# A Nanobody at the Helices and Loop of Cas8c

A histidine stood at the heart of the modelled binding site, on a helix that also offered an asparagine, a serine and a glutamate. Nearby lay a loop with nonpolar side chains and accessible backbone groups. The site belonged to the type I-C CRISPR-associated protein Cas8c/Csd1 from Prevotellaceae, possibly represented here by a single domain, and the binder was a 126-residue nanobody. Every complex described here was a computer model, and every binding outcome a prediction rather than a measurement.

Target sequence: MNKKIKIMLDESNTNQGYLCGRLFAVLDRIQELAKEKSSIHERYMNAASATPASVFPTILNLSSHHMEKLEGKKNIYEKIKQEIIDKIPAAGFPAHLDLLDQGRFFIGYYHQRQDFFTKKEKENKK

Starting nanobody: QVQLQESGGGLVMTGGSLRLSCAVSGRTFLVPAMAWFRQAPGKEREFVSGMNLLDGSTYSADSVKDRFTISRDKTKNTVYLQMNSLKPEDTAVYYCAAGETVRGGKNTRPEEYQYWGQGTQVTVSS

Co-folded model of the target and the binder:
């Protein structure tokens, strides 16, 4: 018997849309773990997927405040965030994503989010 | 991640003017807080002027607020300190600093800045 579905996070992917999607998932997860009332994904997801340069500096700043509340999980999420940031050009985020790269944003977002929760399951379900 | 290099210091007569420059390089999207500090011999480092890069707001210490102006050139990733009406008590080493977090008000404490330049000497003579 083979497994037709497996975890699909592509950690080597350097597509700008995909990377922005992954980063957004990390920042949104940090807010969830900090137990904040507001929701980054509700407020910023549409803009982040279309015009990432316009919102990522703001949500990075929000996330740094949320990160201070994480206590024992801070180092894990800091490392994941830094690994993604290291693949983003020093010039920064794209001003715009075309429709194809907006699609890749959402793929990157859900791949990264799935990775958080697949590892969180108590057992490896077959 | 971020490197800072100050320039523009020197010797100036009382009443004169200088403009300090801070060249910011690396992943500058990580640092929304910028500031100038100064340190005279035998004294603690003190806040001079700061800027929130997310909204462009600026603030200065009361002792300099009518004479010193912080500004930036987005196209050159450079932050400036325009110093007018200089006095002998302005003599100090001036430091550029960059911080990863803008707190709701003003970032006036050195502990809020993770990146520092080497400093540039300003000497105001009678």
């Amino acid at each position: 018997m083979n497994k037709k579905i497996k975890i699909m996070l592509d950690e080597s992917n350097t597509n700008q849309g995909y990377l922005c999607g992954r980063l957004f998932a990390v920042l949104d997860r940090i807010q969830e773990l900090a137990k904040e009332k507001s929701s980054i994904h509700e407020r910023y997801m549409n803009a982040a997927s279309a015009t990432p340069a316009s919102v990522f500096p703001t949500i990075l700043n929000l996330s740094s405040h949320h990160m201070e509340k994480l206590e024992g999980k801070k180092n894990i999420y800091e490392k994941i965030k830094q690994e993604i940031i290291d693949k983003i050009p020093a010039a920064g985020f794209p001003a715009h994503l075309d429709l194809l790269d907006q699609g890749r944003f959402f793929i990157g977002y859900y791949h990264q989010r799935q990775d958080f929760f697949t590892k969180k399951e108590k057992e490896n379900k077959k | 991640q971020v490197q800072l290099q100050e320039s523009g210091g020197g010797l100036v007569m009382t009443g004169g003017s200088l403009r300090l420059s801070c060249a910011v390089s690396g992943r500058t999207f990580l640092v929304p807080a910028m500031a100038w500090f100064r340190q005279a011999p035998g004294k603690e480092r003190e806040f001079v002027s700061g800027m929130n890069l997310l909204d462009g707001s600026t603030y200065s210490a009361d002792s300099v607020k009518d004479r010193f102006t912080i500004s930036r050139d987005k196209t050159k990733n450079t932050v400036y300190l325009q110093m007018n009406s200089l006095k002998p008590e302005d003599t100090a080493v001036y430091y550029c600093a960059a911080g990863e977090t803008v707190r709701g008000g003003k970032n006036t404490r050195p502990e809020e800045y993770q990146y520092w330049g080497q400093g540039t000497q300003v000497t105001v003579s009678s």

Residues were numbered sequentially along each chain, without an antibody numbering scheme. Of the nanobody's binding loops, CDR1 lay against the target between Ile85 and Phe93, CDR2 met target Pro57 and Asn61, and CDR3 ran along the helix bearing His65. Each round altered the best design so far, called the reference, and was compared with it.

## The helical surface and the neighbouring loop

Round 1 changed binder Leu54 to Gly. The leucine, in CDR2, had packed against target Pro57 and Asn61. Upon this substitution, the complex was predicted to form far less readily, and the starting design remained the reference. No reliable binding arrangement emerged. Glycine has no side chain and loosens the backbone, so it probably left a gap where the leucine had covered the proline ring.

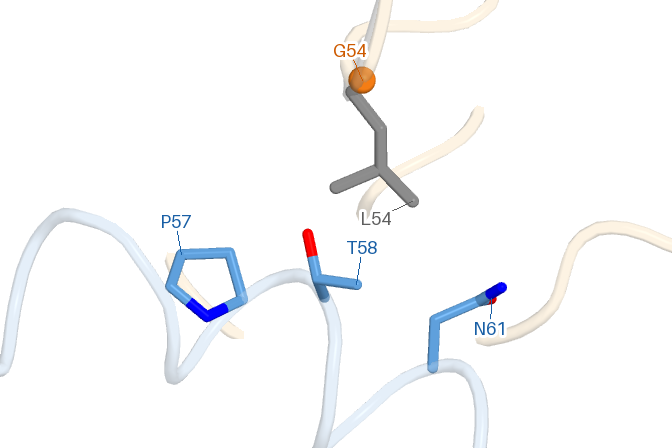
Binder Leu54 to Gly, laid onto the earlier design's pose near target Pro57, Thr58 and Asn61, with the old side chain gray, the new residue orange and target residues blue. In every panel, a dashed line is a polar contact in that particular model; the text goes by what most predictions agree on, which may be fewer bonds.

Round 2 changed Arg103 to Thr in CDR3. The arginine had rested on target His65 and formed a salt bridge with Glu68. Against the target, the threonine form was predicted to perform worse than the reference and was set aside. Thr103 only grazed His65 and had no contact with Glu68, apparently being too short to span the distance.

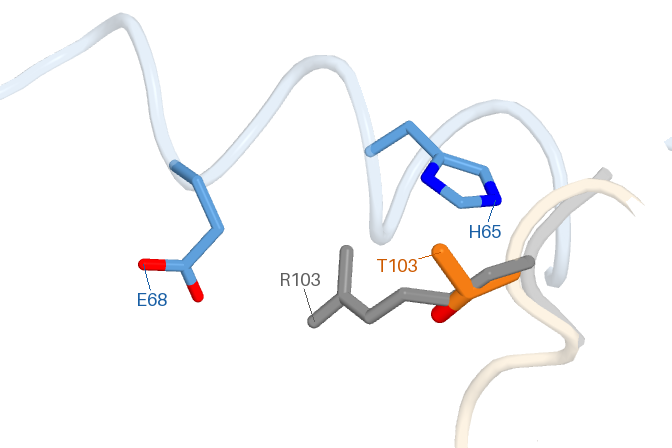
Binder Arg103 to Thr, with target His65 and Glu68.

Round 3 combined Arg27 to Lys with Leu54 to Trp. Arg27, in CDR1, had hydrogen-bonded to the backbone of target Ile85, Asp86 and Ile88 and packed against Asp86 and Ala90, while Leu54 had covered Pro57 and Asn61. With this pair, predicted affinity fell steeply, and neither substitution was kept. The variant could not be placed on the target with confidence. Lysine lacks the broad array of hydrogen-bond donors that arginine offers to backbone carbonyls, and tryptophan is much bulkier than leucine. Either or both could have been responsible.

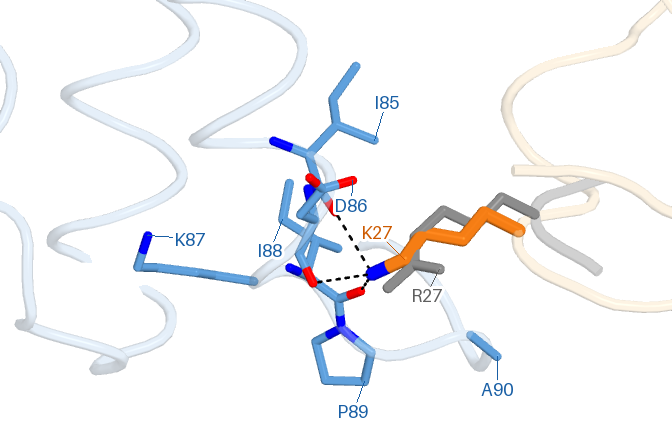
Binder Arg27 to Lys, beside the target stretch from Ile85 to Ala90.

## CDR3 along the His65 helix

Round 4 paired Arg103 to Tyr with Glu112 to Tyr. Arg103 had engaged target His65 and Glu68, whereas Glu112, also in CDR3, had made no lasting contact. Upon these substitutions, the modelled complex formed about as readily as before, and the reference stood. Tyr103 packed against both target residues and hydrogen-bonded to Glu68, while Tyr112 stayed clear of the interface. The new hydrogen bond may have stood in for the salt bridge, although this round alone could not separate the two substitutions.

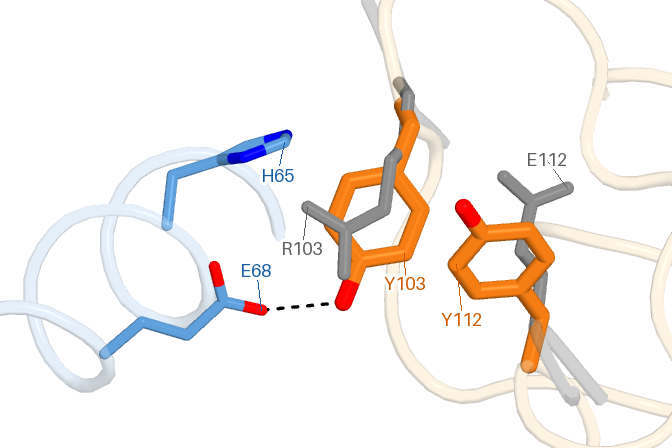
Binder Arg103 to Tyr and Glu112 to Tyr, with target His65 and Glu68.

Round 5 changed Arg103 to Ser, again replacing the partner of target His65 and Glu68. The serine form was expected to perform worse than the reference and was not retained. Like threonine, it kept only a marginal contact with His65. A hydroxyl so close to the backbone probably could not reach the glutamate.

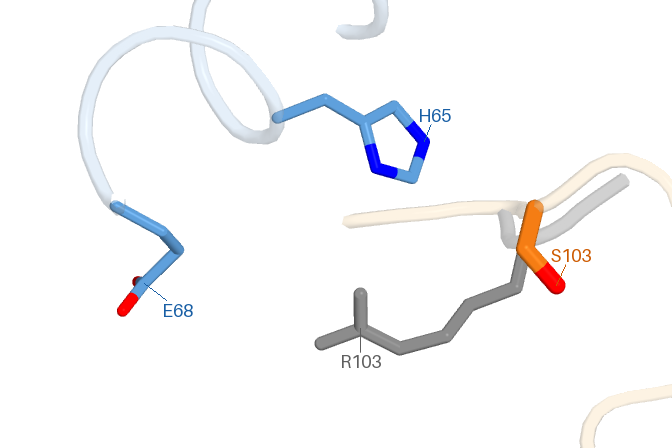
Binder Arg103 to Ser, with target His65 and Glu68.

Round 6 made Arg103 to Tyr alone, at the same contact with target His65 and Glu68. With this substitution, computed affinity stayed about where it was, and the reference kept its arginine. The tyrosine again lay on His65 and hydrogen-bonded to Glu68. A positive charge thus seemed dispensable when a long side chain could both pack on the histidine and bond to the glutamate. The similar outcome in round 4 suggested that Tyr112 had mattered little.

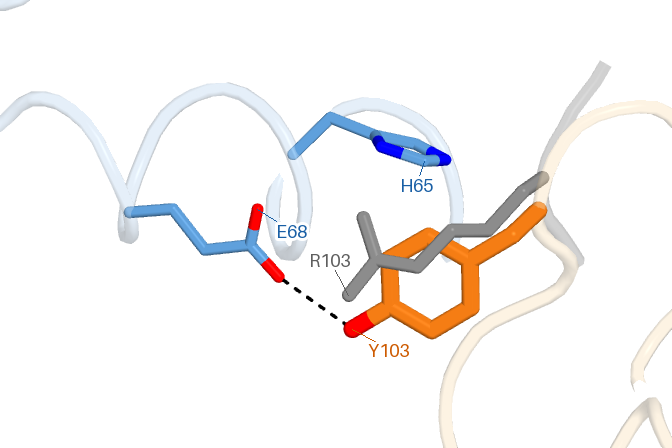
Binder Arg103 to Tyr alone, with target His65 and Glu68.

Round 7 changed Thr101 to His. This CDR3 threonine had hydrogen-bonded to target Ser64 and packed against Ser64 and His65. Upon the substitution, the complex was predicted to form less readily, so threonine stayed. His101 preserved the contacts with Ser64 but lost the packing on His65, and binder Arg27 lost its bond to the backbone of target Asp86. The larger ring may have fitted the helix less closely and shifted the nanobody.

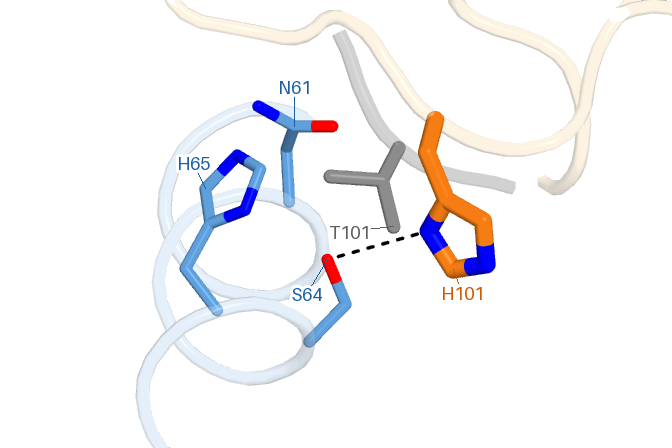
Binder Thr101 to His, with target Asn61, Ser64 and His65.

Round 8 changed Arg103 to Lys, exchanging the residue on target His65 and Glu68 for another of the same charge. In the models, the lysine form performed worse than the reference and was dropped. It scarcely met His65 and formed no salt bridge. Arginine and tyrosine both end in flat groups that can lie against a histidine, and that shape, together with reach, probably counted for more than charge.

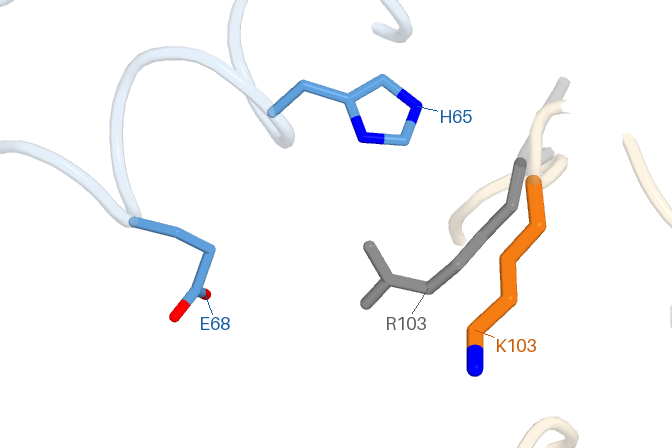
Binder Arg103 to Lys, with target His65 and Glu68.

Round 9 changed Val102 to Ala in CDR3. The valine had hydrogen-bonded through its backbone to target Asn61 and His65. With alanine, predicted affinity rose, and this variant became the reference. The same backbone bonds persisted, so the contacts did not explain the gain. A smaller, unbranched side chain may have let the loop settle more easily against the helix.

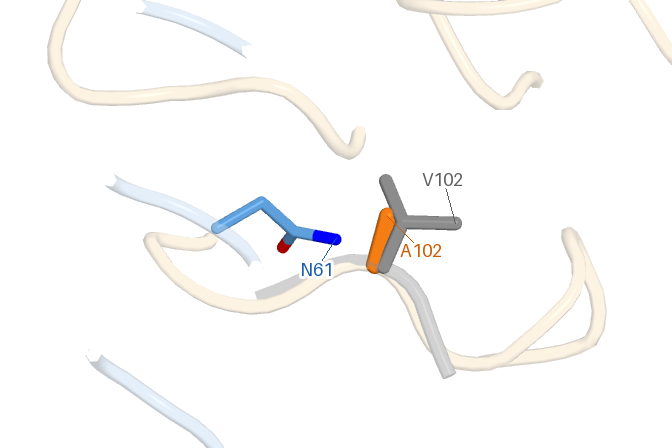
Binder Val102 to Ala, with target Asn61.

## CDR1 between helix and loop

Round 10 combined Thr28 to Ile with Pro32 to Arg, both in CDR1. Thr28 had made no persistent contact, and Pro32 had packed against target Asn61. Upon these substitutions, the modelled complex formed more readily, and both joined Ala102 in the new reference. Arg32 packed against Pro57 as well as Asn61, and Ile28 brushed target Ala90. Binder Phe29 also gained packing on Ala90, while Arg27 lost its backbone bond to Asp86. Broader coverage of the target plausibly outweighed that loss, but neither substitution was tested alone.

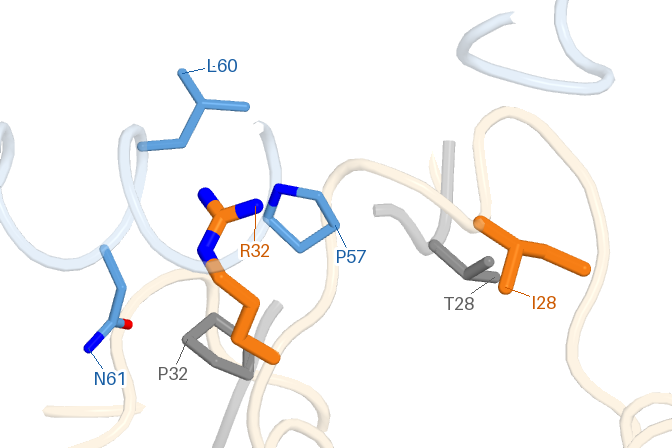
Binder Pro32 to Arg and Thr28 to Ile, with target Pro57, Leu60 and Asn61.

Round 11 changed Gly26 to Leu, at a CDR1 position that had only skimmed target Ala90. The leucine form was predicted to perform worse than the reference, and glycine was retained. Contact with Ala90 remained just as faint and offered no explanation. Glycine may have permitted a backbone conformation that leucine adopts less easily.

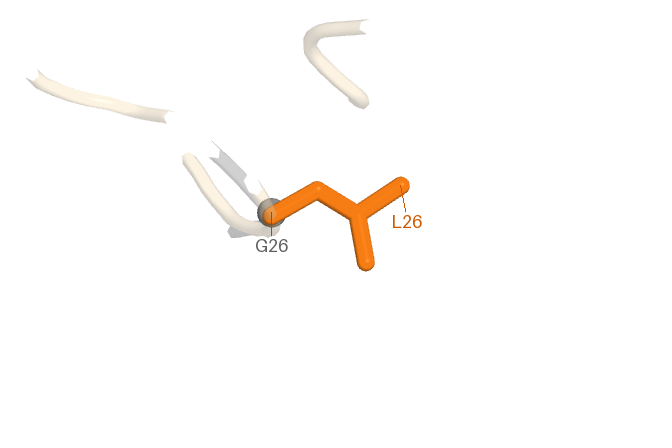
Binder Gly26 to Leu, with no target residue close enough to be drawn.

Round 12 changed Arg27 to Trp. In the current reference, the arginine had hydrogen-bonded to the backbone of target Ile85 and Ile88. With tryptophan, computed affinity fell sharply, and the substitution was discarded. Modelling gave no dependable complex. A rigid indole with a single donor probably could not reproduce the arginine's hold on the backbone, a reading also compatible with the lysine variant of round 3.

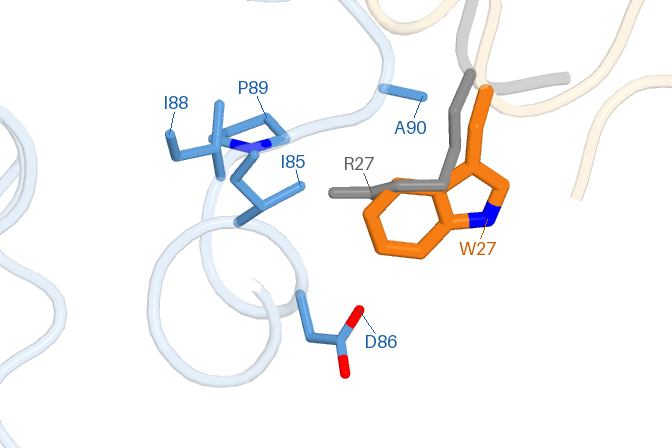
Binder Arg27 to Trp, laid onto the earlier design's pose near target Ile85, Asp86, Ile88, Pro89 and Ala90.

## The Pro57 patch, the Phe93 loop and the periphery

Round 13 changed Leu54 to Ser, at the CDR2 contact with target Pro57 and Asn61. Upon this substitution, the complex was expected to form far less readily, and the reference was unchanged. The variant found no convincing position on the target. Although serine could in principle bond to an asparagine, it presumably supplied too little nonpolar surface to cover this patch.

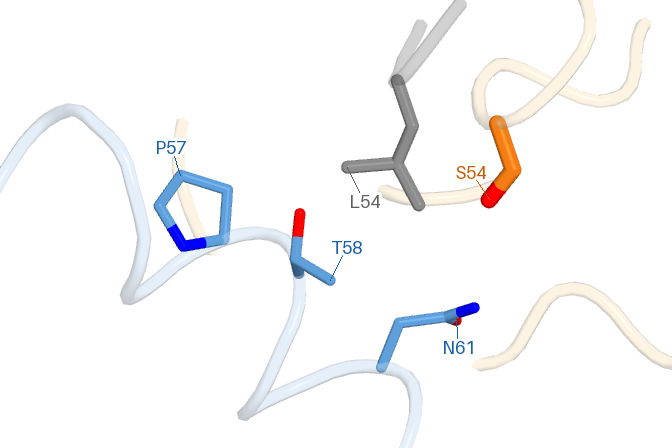
Binder Leu54 to Ser, with target Pro57, Thr58 and Asn61.

Round 14 changed Leu54 to Pro, replacing the same packing on target Pro57 and Asn61 with a cyclic residue. The proline form performed far worse than the reference in the prediction and was rejected. Its placement on the target was again uncertain. Proline is nonpolar, but its ring folds back onto the backbone, so it may have both fallen short of the patch and distorted CDR2.

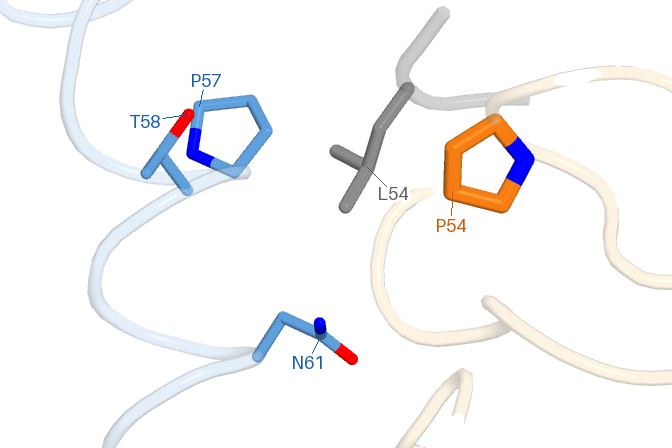
Binder Leu54 to Pro, with target Pro57, Thr58 and Asn61.

Round 15 changed Phe29 to Leu in CDR1. The phenyl ring had nestled among target Ile85, Ile88, Ala90, Gly92 and Phe93. With leucine, predicted affinity fell, so phenylalanine stayed. Leu29 still met Ile85, Ile88 and Phe93 but no longer Ala90 or Gly92. Binder Arg27 exchanged its backbone bonds to Ile85 and Ile88 for a hydrogen bond and packing with target Gln82 and a salt bridge with Asp86. Binder Thr101 also lost its packing on target Ser64. The full ring seemed to fill this hollow and keep the other contacts in register, a role for which the new salt bridge did not compensate.

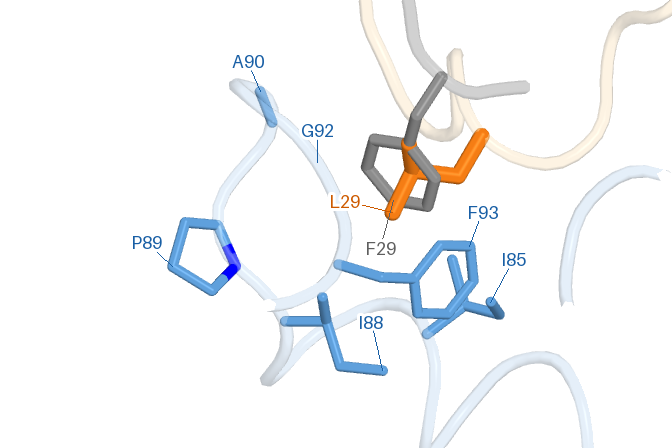
Binder Phe29 to Leu, with target Ile85, Ile88, Pro89, Ala90, Gly92 and Phe93.

Round 16 changed Gly105 to Asp, at a CDR3 position without sustained target contact. Upon this substitution, the complex was predicted to form more readily, and the variant became the reference. Asp105 made no regular contact either, so the interface did not account for the gain. An indirect effect on the loop's flexibility or charge was possible.

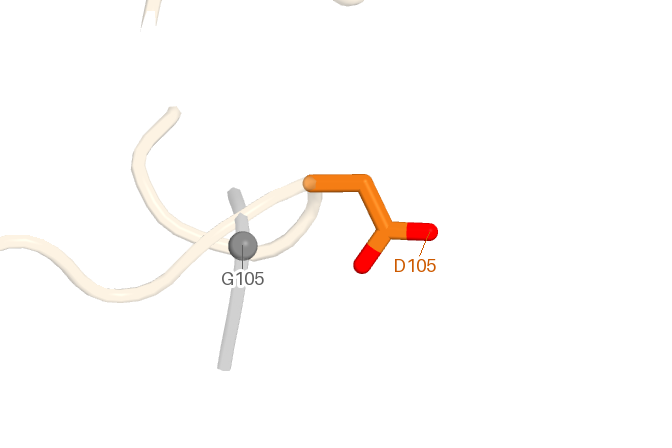
Binder Gly105 to Asp, with the old binder laid onto the new pose and no target residue close enough to be drawn.

Round 17 changed Leu54 to Phe, where the leucine had packed on target Pro57 and Asn61. The phenylalanine form was computed to perform far worse than the reference and was not adopted. No trustworthy arrangement with the target was found. Since smaller residues had also fared poorly, the patch appeared to select for leucine's size and branched shape as well as its hydrophobicity.

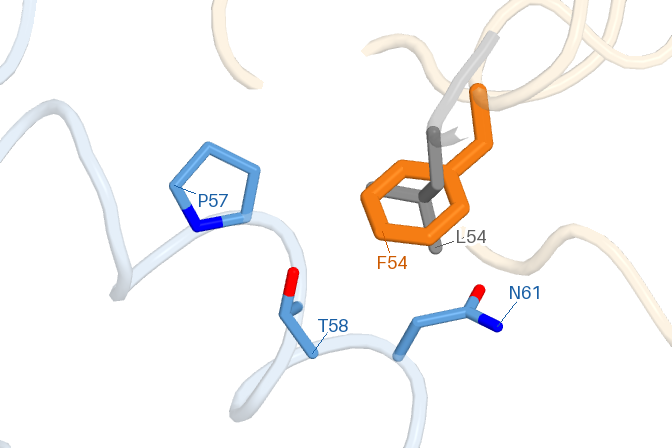
Binder Leu54 to Phe, with target Pro57, Thr58 and Asn61.

## The assembled interface

The best design overall carried Thr28 to Ile, Pro32 to Arg, Val102 to Ala and Gly105 to Asp. It was predicted to bind far better than the starting nanobody, and its interface was modelled with confidence.

Final nanobody: QVQLQESGGGLVMTGGSLRLSCAVSGRIFLVRAMAWFRQAPGKEREFVSGMNLLDGSTYSADSVKDRFTISRDKTKNTVYLQMNSLKPEDTAVYYCAAGETARGDKNTRPEEYQYWGQGTQVTVSS

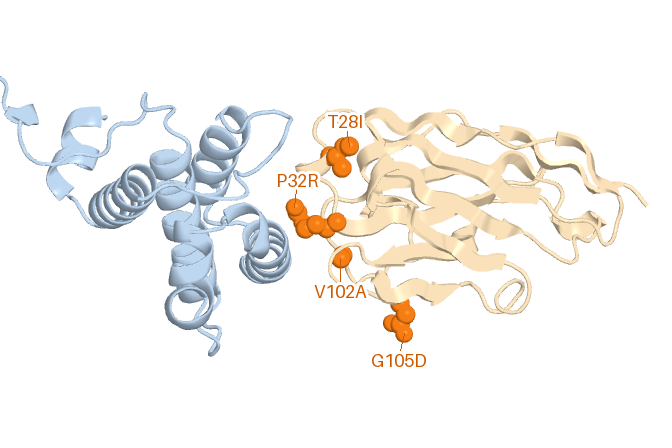
The whole final complex, with the target pale blue, the binder pale orange and the side chains that differ from the start shown as orange spheres.

At the target's loop, the predictions favored binder Arg27 bonding to the backbone of Ile85 and Ile88, and an aromatic Phe29 among Ile85, Ile88, Ala90, Gly92 and Phe93. At target Pro57 and Asn61 they strongly favored binder Leu54. Beside it, Arg32 covered the same residues and Leu60, although its benefit was seen only together with Ile28.

Along the His65 helix, the predictions favored a compact Thr101 bonding to target Ser64 and a small Ala102 whose backbone met Asn61 and His65. Binder position 103 called for a long, flat-ended side chain able to bond to target Glu68, either arginine or tyrosine. At the margins, Gly26 and Asp105 were preferred for reasons the contacts left open.

The predictions argued most strongly against the smaller, cyclic or aromatic replacements tried for Leu54 and against tryptophan at position 27. They also disfavored leucine at 26 or 29, histidine at 101, and serine, threonine or lysine at 103.